Side-chain swaps in a minibinder against a Chitinophaga DUF3108 protein

The starting design was a 72-residue minibinder of four helices, modelled against strands and loops of a DUF3108 domain-containing protein from Chitinophaga. All structures were computed, and each effect reported here reflects a model's assessment of the interface rather than a measurement.

Target sequence: MKQFLTTFLVIGMLFPAMTGFGRQQTDGLYLSLSDYLGHHLYGSGSIKLHTRKAYLSVQSDAATQHVSRDSVFAVALTAGKTFRLIGHDYYEILNRNAQLLLYKRKVMSSGKAFPADTFRYYFSAGDGPVHELTSWNLKQAFPERASWADKLDTNFHQESDLIAYDSYHHMYKLEWLLQ

Starting binder sequence: SPTDEGLTEEQKEFKREMLDLLFQVYGTNPAEVLANLGGKVELYANEPDPDERQAFINALEELQVEAAKQAQ

Predicted complex (target, then binder):
Amino acid sequence: MKQFLTTFLVIGMLFPAMTGFGRQQTDGLYLSLSDYLGHHLYGSGSIKLHTRKAYLSVQSDAATQHVSRDSVFAVALTAGKTFRLIGHDYYEILNRNAQLLLYKRKVMSSGKAFPADTFRYYFSAGDGPVHELTSWNLKQAFPERASWADKLDTNFHQESDLIAYDSYHHMYKLEWLLQ
Amino acid sequence: SPTDEGLTEEQKEFKREMLDLLFQVYGTNPAEVLANLGGKVELYANEPDPDERQAFINALEELQVEAAKQAQ
């Protein structure tokens, strides 16, 4: 056990040297949807996720701060990747849209440490609850949009099509249709 | 799993929770996770909370073993 711990520390020591000069620090917290949409990060240092604590740790200047999970909308942890935080669940955000956010999560096989490379997709209406990306859930999420149900039925013929990207408009097809 | 040998049930649970988090956040396979984790390895390896530190260390060991298997 201790021999493997030493090996792990050597790997960690090599990786910091590889990233020190070629990259802007992008880790931080978005405390609200508005902050996410505006690229306004809280904190400028490293983030500790804490698997079982009710808070995250953010290094800011010379101090570490505990931030309640309930006060955080999203966490930026890798270059270009940001995760919506709901309790202890993390959903990778796929877009920046005030009306509709799309997410993915890796499918984890029960009892397996290394699941297959398969994703499930989700959405929220703004900063609302995160739901599985299904036609039914989309219809329930925007009930005041006349014709929304018809647009979904006309433009998507199977559930796997809901995450389709519209290259002409440079956004997800759902985003375009919801406009 | 070989990295479960000699672990208490609590330690196995910590390892699974950390692996799930690492795969959700950093990538879809062991080598990708290790590459994207980068300098954060040192951050978590020096975590003062022993439960969080142990979970990360156990998870990292498993990732390294699996990445080595996939490299050959």

The binder's first helix ran from the target's Arg52 across a largely nonpolar patch formed by Leu49, Leu77, Phe83 and Tyr90, and also reached Met108 and Phe114. The third helix lay against the target's Ser46 and Lys48, while the fourth met its His50 loop and Phe114. Every swap below was made in the binder, and each mutant was built on and compared with the running best, initially the starting design.

Glu17Gln + Pro30Gln was predicted to bind much more weakly. Glu17, in the first helix, had formed a salt bridge with the target's Arg52, and Pro30, in the second, had rested against the target's Phe114. The mutant could not be placed reliably on the target. Either the lost charge or the lost nonpolar ring could have been responsible, and neither swap was kept.

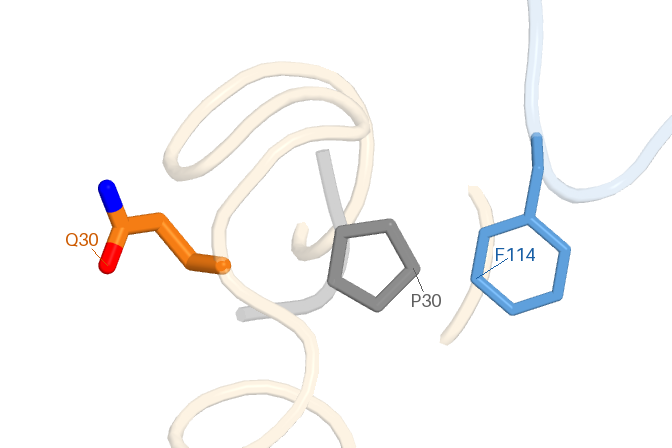
Pro30Gln near the target's Phe114, with the mutant laid onto the earlier pose; in the close-ups the old side chain is gray, the new one orange and target residues blue. Throughout, dashed lines are the polar contacts of just the one model drawn; the text counts only contacts that most of the models share.

Leu43Arg was much less likely to bind, by the model. Leu43, in the third helix, had lain against the target's Ser46 and Lys48, and with arginine there no dependable pose emerged. A long, positive side chain was probably unwelcome beside that lysine.

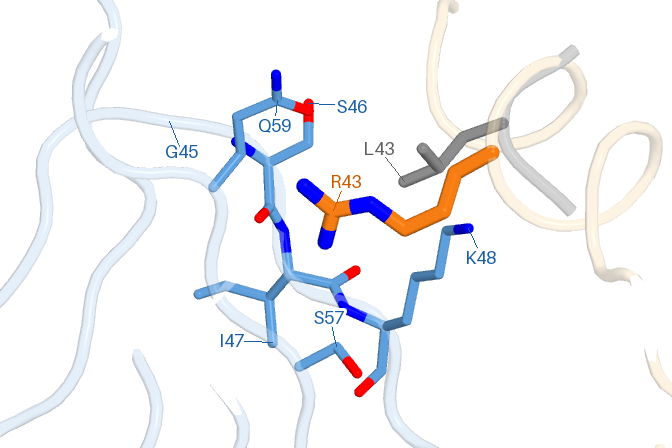
Leu43Arg laid onto the earlier pose, with the target's Gly45, Ser46, Ile47, Lys48, Ser57 and Gln59.

For Glu42Asp + Leu63Asn, the predicted effect was strongly negative. Position 42, in the third helix, had no consistent target contact before or after. Leu63, in the fourth, had only grazed the target's Phe114, and asparagine lost that touch as the binder took a different pose. Such sparse contacts did not explain the result, although both new residues favor helices less than those they replaced.

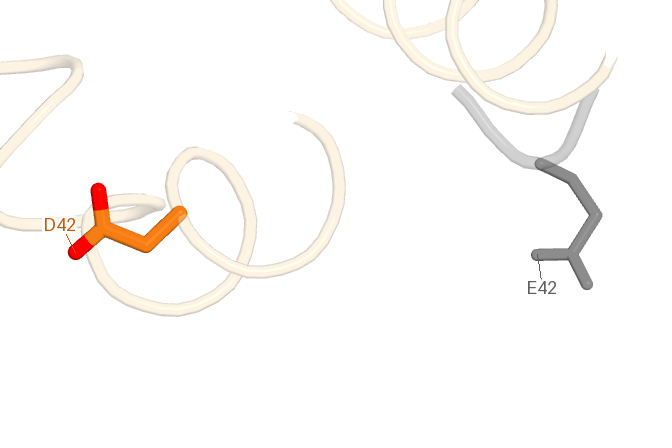
Glu42Asp, with the old binder laid onto the new pose and no target residue close enough to draw.

Glu13Tyr was expected to hurt badly. In the first helix, Glu13 had paired its charge with the target's Arg52, whereas the tyrosine mutant had no trustworthy placement. A bulky, neutral ring may have been a poor neighbor for the arginine.

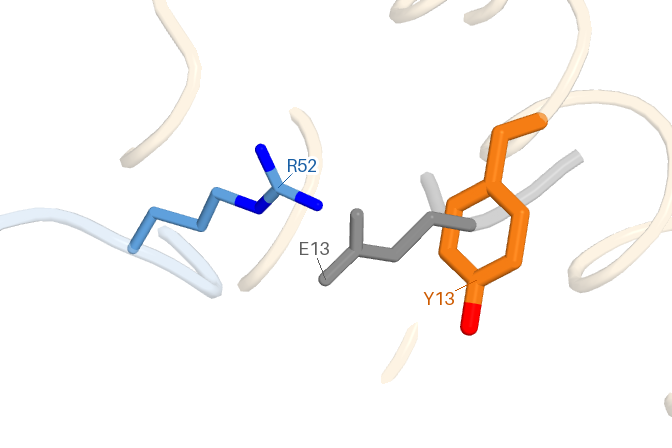
Glu13Tyr laid onto the earlier pose, beside the target's Arg52.

Phe14Ala was predicted to bind worse. The phenylalanine, also in the first helix, had leaned on the target's Arg52. Alanine made no lasting contact and the binder sat differently, suggesting that a methyl group was too short to support the arginine.

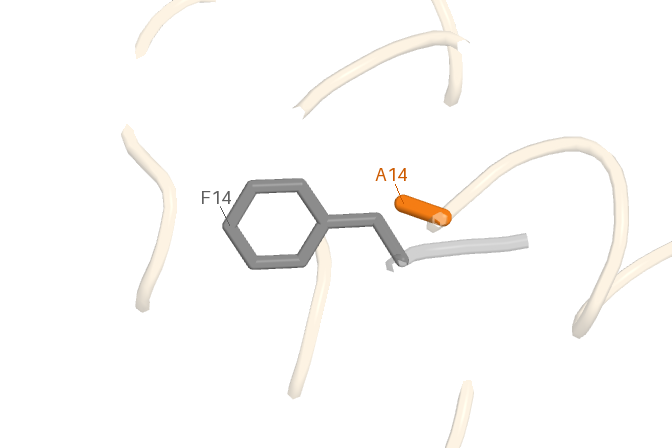
Phe14Ala, with the old binder laid onto the new pose and no target residue within drawing range.

With Met18Ala, predicted binding was far weaker. Met18 had extended from the first helix to the target's Thr51. Alanine lost that contact and the pose changed, so the methionine's reach probably helped to seat the helix. The starting design remained the running best.

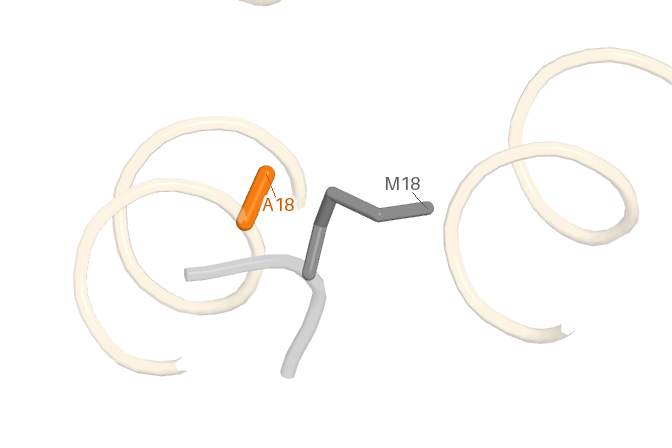
Met18Ala, with the old binder laid onto the new pose and no target residue near enough to show.

Leu21Val was predicted to bind more tightly. At this first-helix position, valine touched the same target residues as leucine: Leu49, Thr51 and Tyr90. Elsewhere, the binder's Val25 gained contact with Tyr90, its Glu10 replaced Glu13 in a salt bridge to the target's Arg52, and its Asp20 drew back from the target's Met108. The smaller side chain may have let the helix settle more snugly on the nonpolar patch. This mutant became the running best.

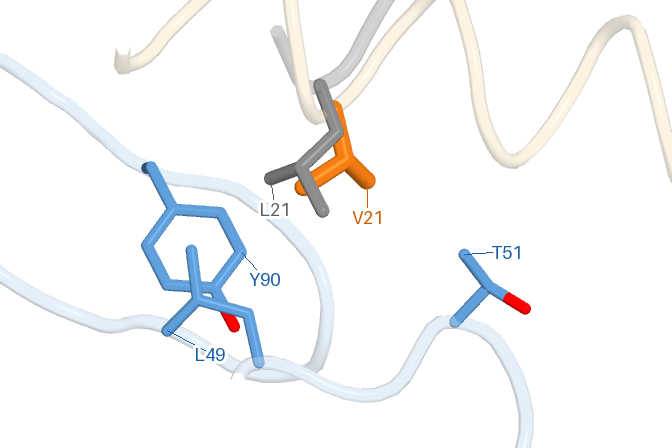
Leu21Val among the target's Leu49, Thr51 and Tyr90.

Glu10Val made binding much less likely, by the model. Valine could not maintain the salt bridge from the first helix to the target's Arg52, made no stable contact of its own, and left the pose shifted. The acid had apparently helped to hold this end of the helix in place, and it was retained.

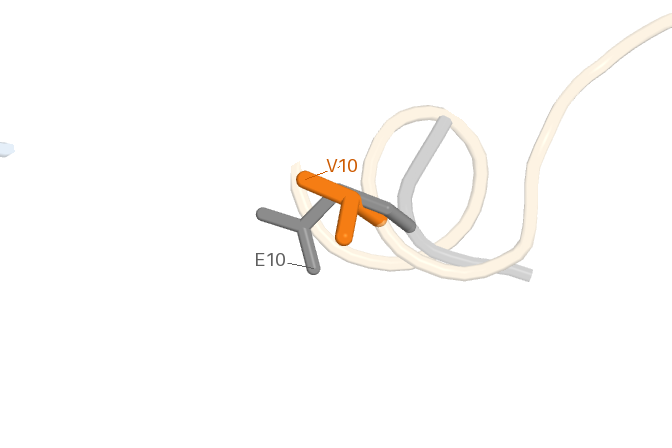
Glu10Val, with the old binder laid onto the new pose and no target residue close enough to appear.

Asp20Asn + Glu47Asp left predicted binding essentially unchanged. Position 20, in the first helix, brushed the target's Met108 with either residue, and the shorter acid at loop position 47 still paired with the target's Lys48. The binder's Glu52 gained a salt bridge to the target's Lys53, while its Asp49 stopped nestling against that lysine and its Gln24 lost its hydrogen bond and packing with the target's Lys106. These changes may have offset one another, and the swaps were not carried forward.

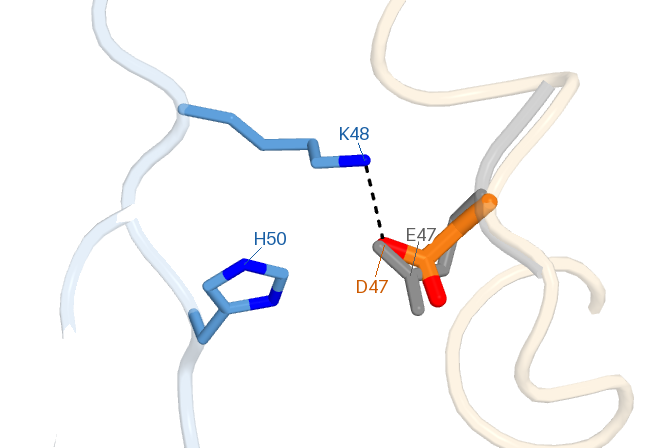
Glu47Asp with the target's Lys48 and His50.

The predicted effect of Glu52Arg + Glu62Lys was severely negative. Both swaps reversed charges in the fourth helix, where Glu52 had touched and hydrogen-bonded to the target's His50 and Glu62 had skimmed its Phe114. The model found no convincing arrangement for the complex. Repulsion from the target's Arg52 and Lys53 was a plausible cause, but the two swaps were not separated.

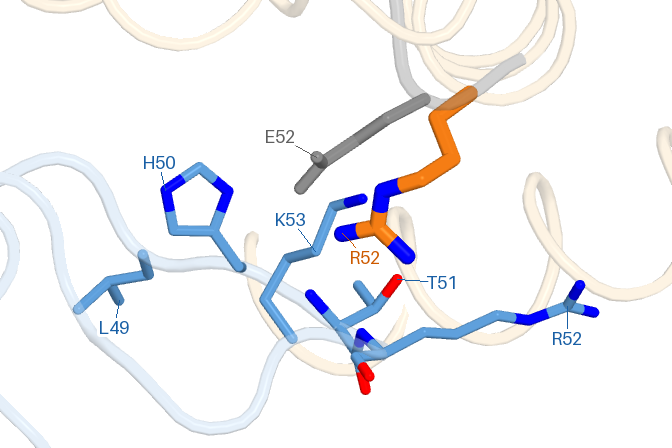
Glu52Arg laid onto the earlier pose, with the target's Leu49, His50, Thr51, Arg52 and Lys53.

Glu17Gln on its own was predicted to bind far worse. Glutamine has nearly the shape of glutamate but cannot form its salt bridge to the target's Arg52, and the binder again lacked a reliable pose. This pointed to the charge as the important feature. It also suggested that this swap could have accounted for the earlier double mutant, leaving the effect of Pro30Gln unknown.

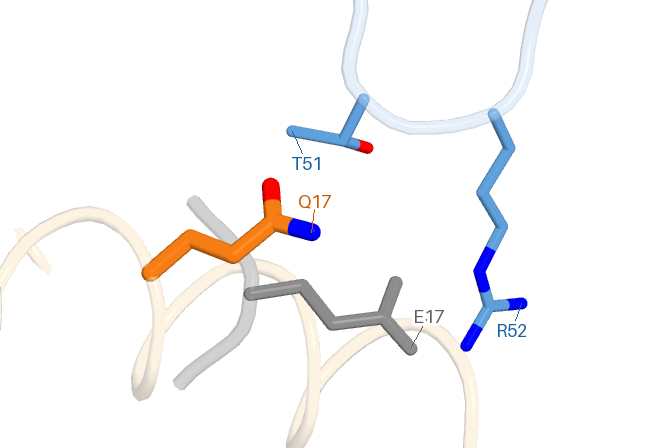
Glu17Gln laid onto the earlier pose, near the target's Thr51 and Arg52.

Tyr44Phe + Pro48Leu was expected to hurt. Tyr44, in the third helix, had lain along the target's Lys48 and hydrogen-bonded to the backbone of its Leu49. Phenylalanine lost the latter bond and instead bonded to Lys48 through its own backbone, still lying against it. Loop position 48 of the binder only grazed that lysine with either residue. As the pose shifted, the binder's Glu47 left Lys48 for the target's His50 and Ser57, and its Met18 and Val21 lost the target's Thr51 and Leu49, respectively. The missing hydroxyl or a looser loop could have been responsible, and both swaps were dropped.

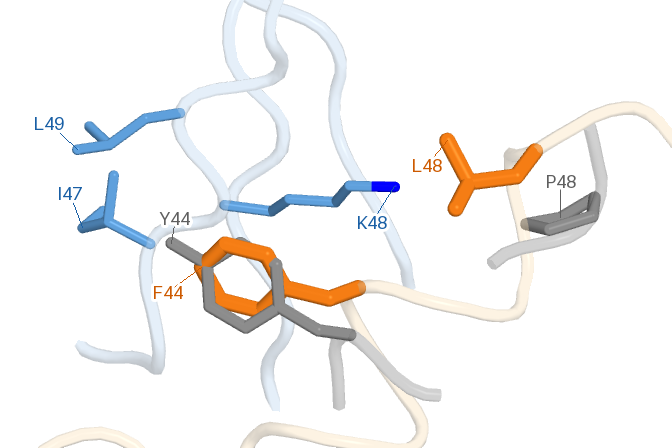
Tyr44Phe + Pro48Leu with the target's Ile47, Lys48 and Leu49.

Phe14Gln + Phe23Met was more likely to bind, by the model. Both swaps lay in the first helix. Unlike the earlier alanine, Gln14 stayed against the target's Arg52. Met23 kept the phenylalanine's contacts with the target's Met108 and Phe114, but lost the touch on Pro115 and a backbone hydrogen bond to Lys106. The binder's Glu13 regained its salt bridge to Arg52, and its Glu17 came to rest on the target's Thr51. Flexible side chains may have fitted better than rigid rings, though neither swap could be credited alone. Both passed into the new running best.

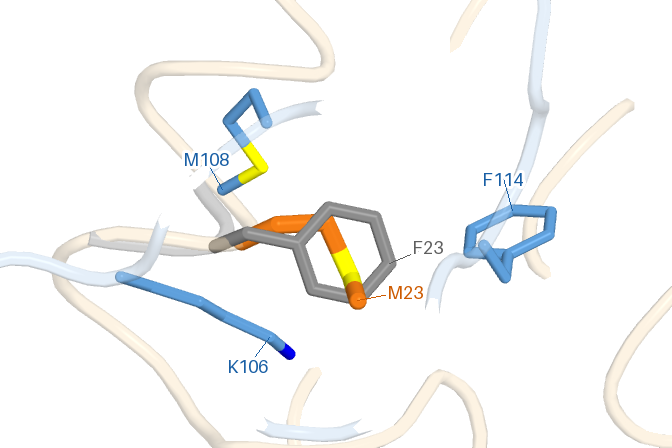
Phe23Met with the target's Lys106, Met108 and Phe114, the old binder laid onto the new pose.

Gln64Glu had a neutral predicted effect. Neither side chain at this fourth-helix position engaged the target consistently, which probably explained the indifference to charge. The binder's Tyr44 lost its packing against the target's Leu49, and the swap was not adopted.

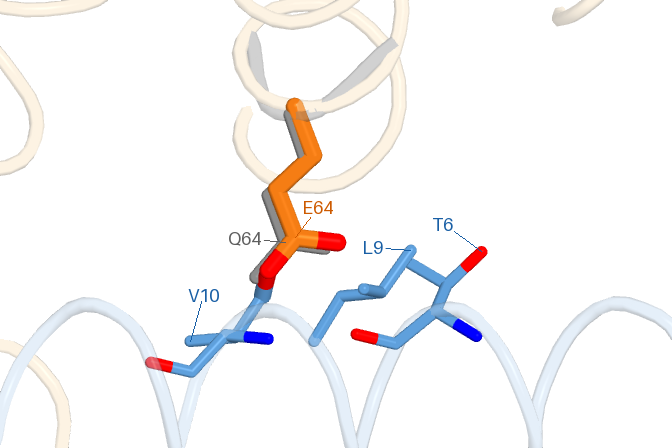
Gln64Glu with the target's Thr6, Leu9 and Val10, the old binder laid onto the new pose.

Gln14Met + Asp49Met was predicted to bind more weakly. Met14 still lay against the target's Arg52, but the loop residue Met49 made only glancing contact with the target's Lys53, where aspartate had packed and formed a salt bridge. The binder's Glu47 picked up a bridge to Lys53, while its Glu52 lost packing with the target's His50. Removal of the acid was a plausible cause, although a cost from Met14 could not be excluded. Neither swap was kept.

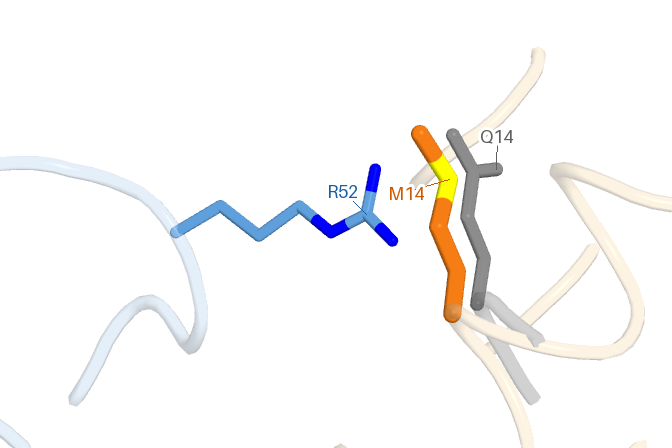
Gln14Met beside the target's Arg52, with the old binder laid onto the new pose.

The best design overall carried Phe14Gln + Leu21Val + Phe23Met. It was predicted to bind far better than the starting design, and its interface was modelled with confidence.

Final binder sequence: SPTDEGLTEEQKEQKREMLDVLMQVYGTNPAEVLANLGGKVELYANEPDPDERQAFINALEELQVEAAKQAQ

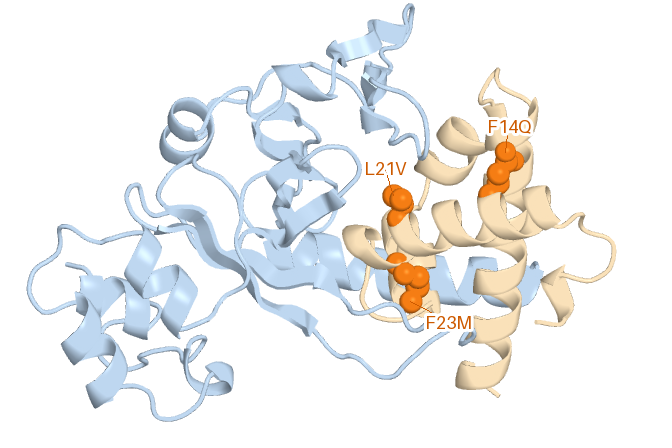
The final complex, with the target pale blue, the binder pale orange and side chains that differ from the start shown as orange spheres.

Taken together, the predictions favored a binder that set acids against this target's basic residues and well-fitted nonpolar side chains against its greasy surfaces. Around the target's Arg52, they favored glutamates at binder positions 10, 13 and 17, with a side chain longer than alanine at 14 and the reach of Met18 toward the target's Thr51. The target's Leu49 and Tyr90 patch suited compact valine at binder position 21, alongside Val25, and its Met108 and Phe114 accommodated methionine at 23. Near the target's Lys48, His50 and Lys53, the favored design kept Leu43, Tyr44 and acids at 47, 49 and 52, though only Leu43 was tested alone. The predictions argued against neutralizing the acids around Arg52, trimming positions 14 or 18 to alanine, or bringing positive charge up to the target's lysines and arginine.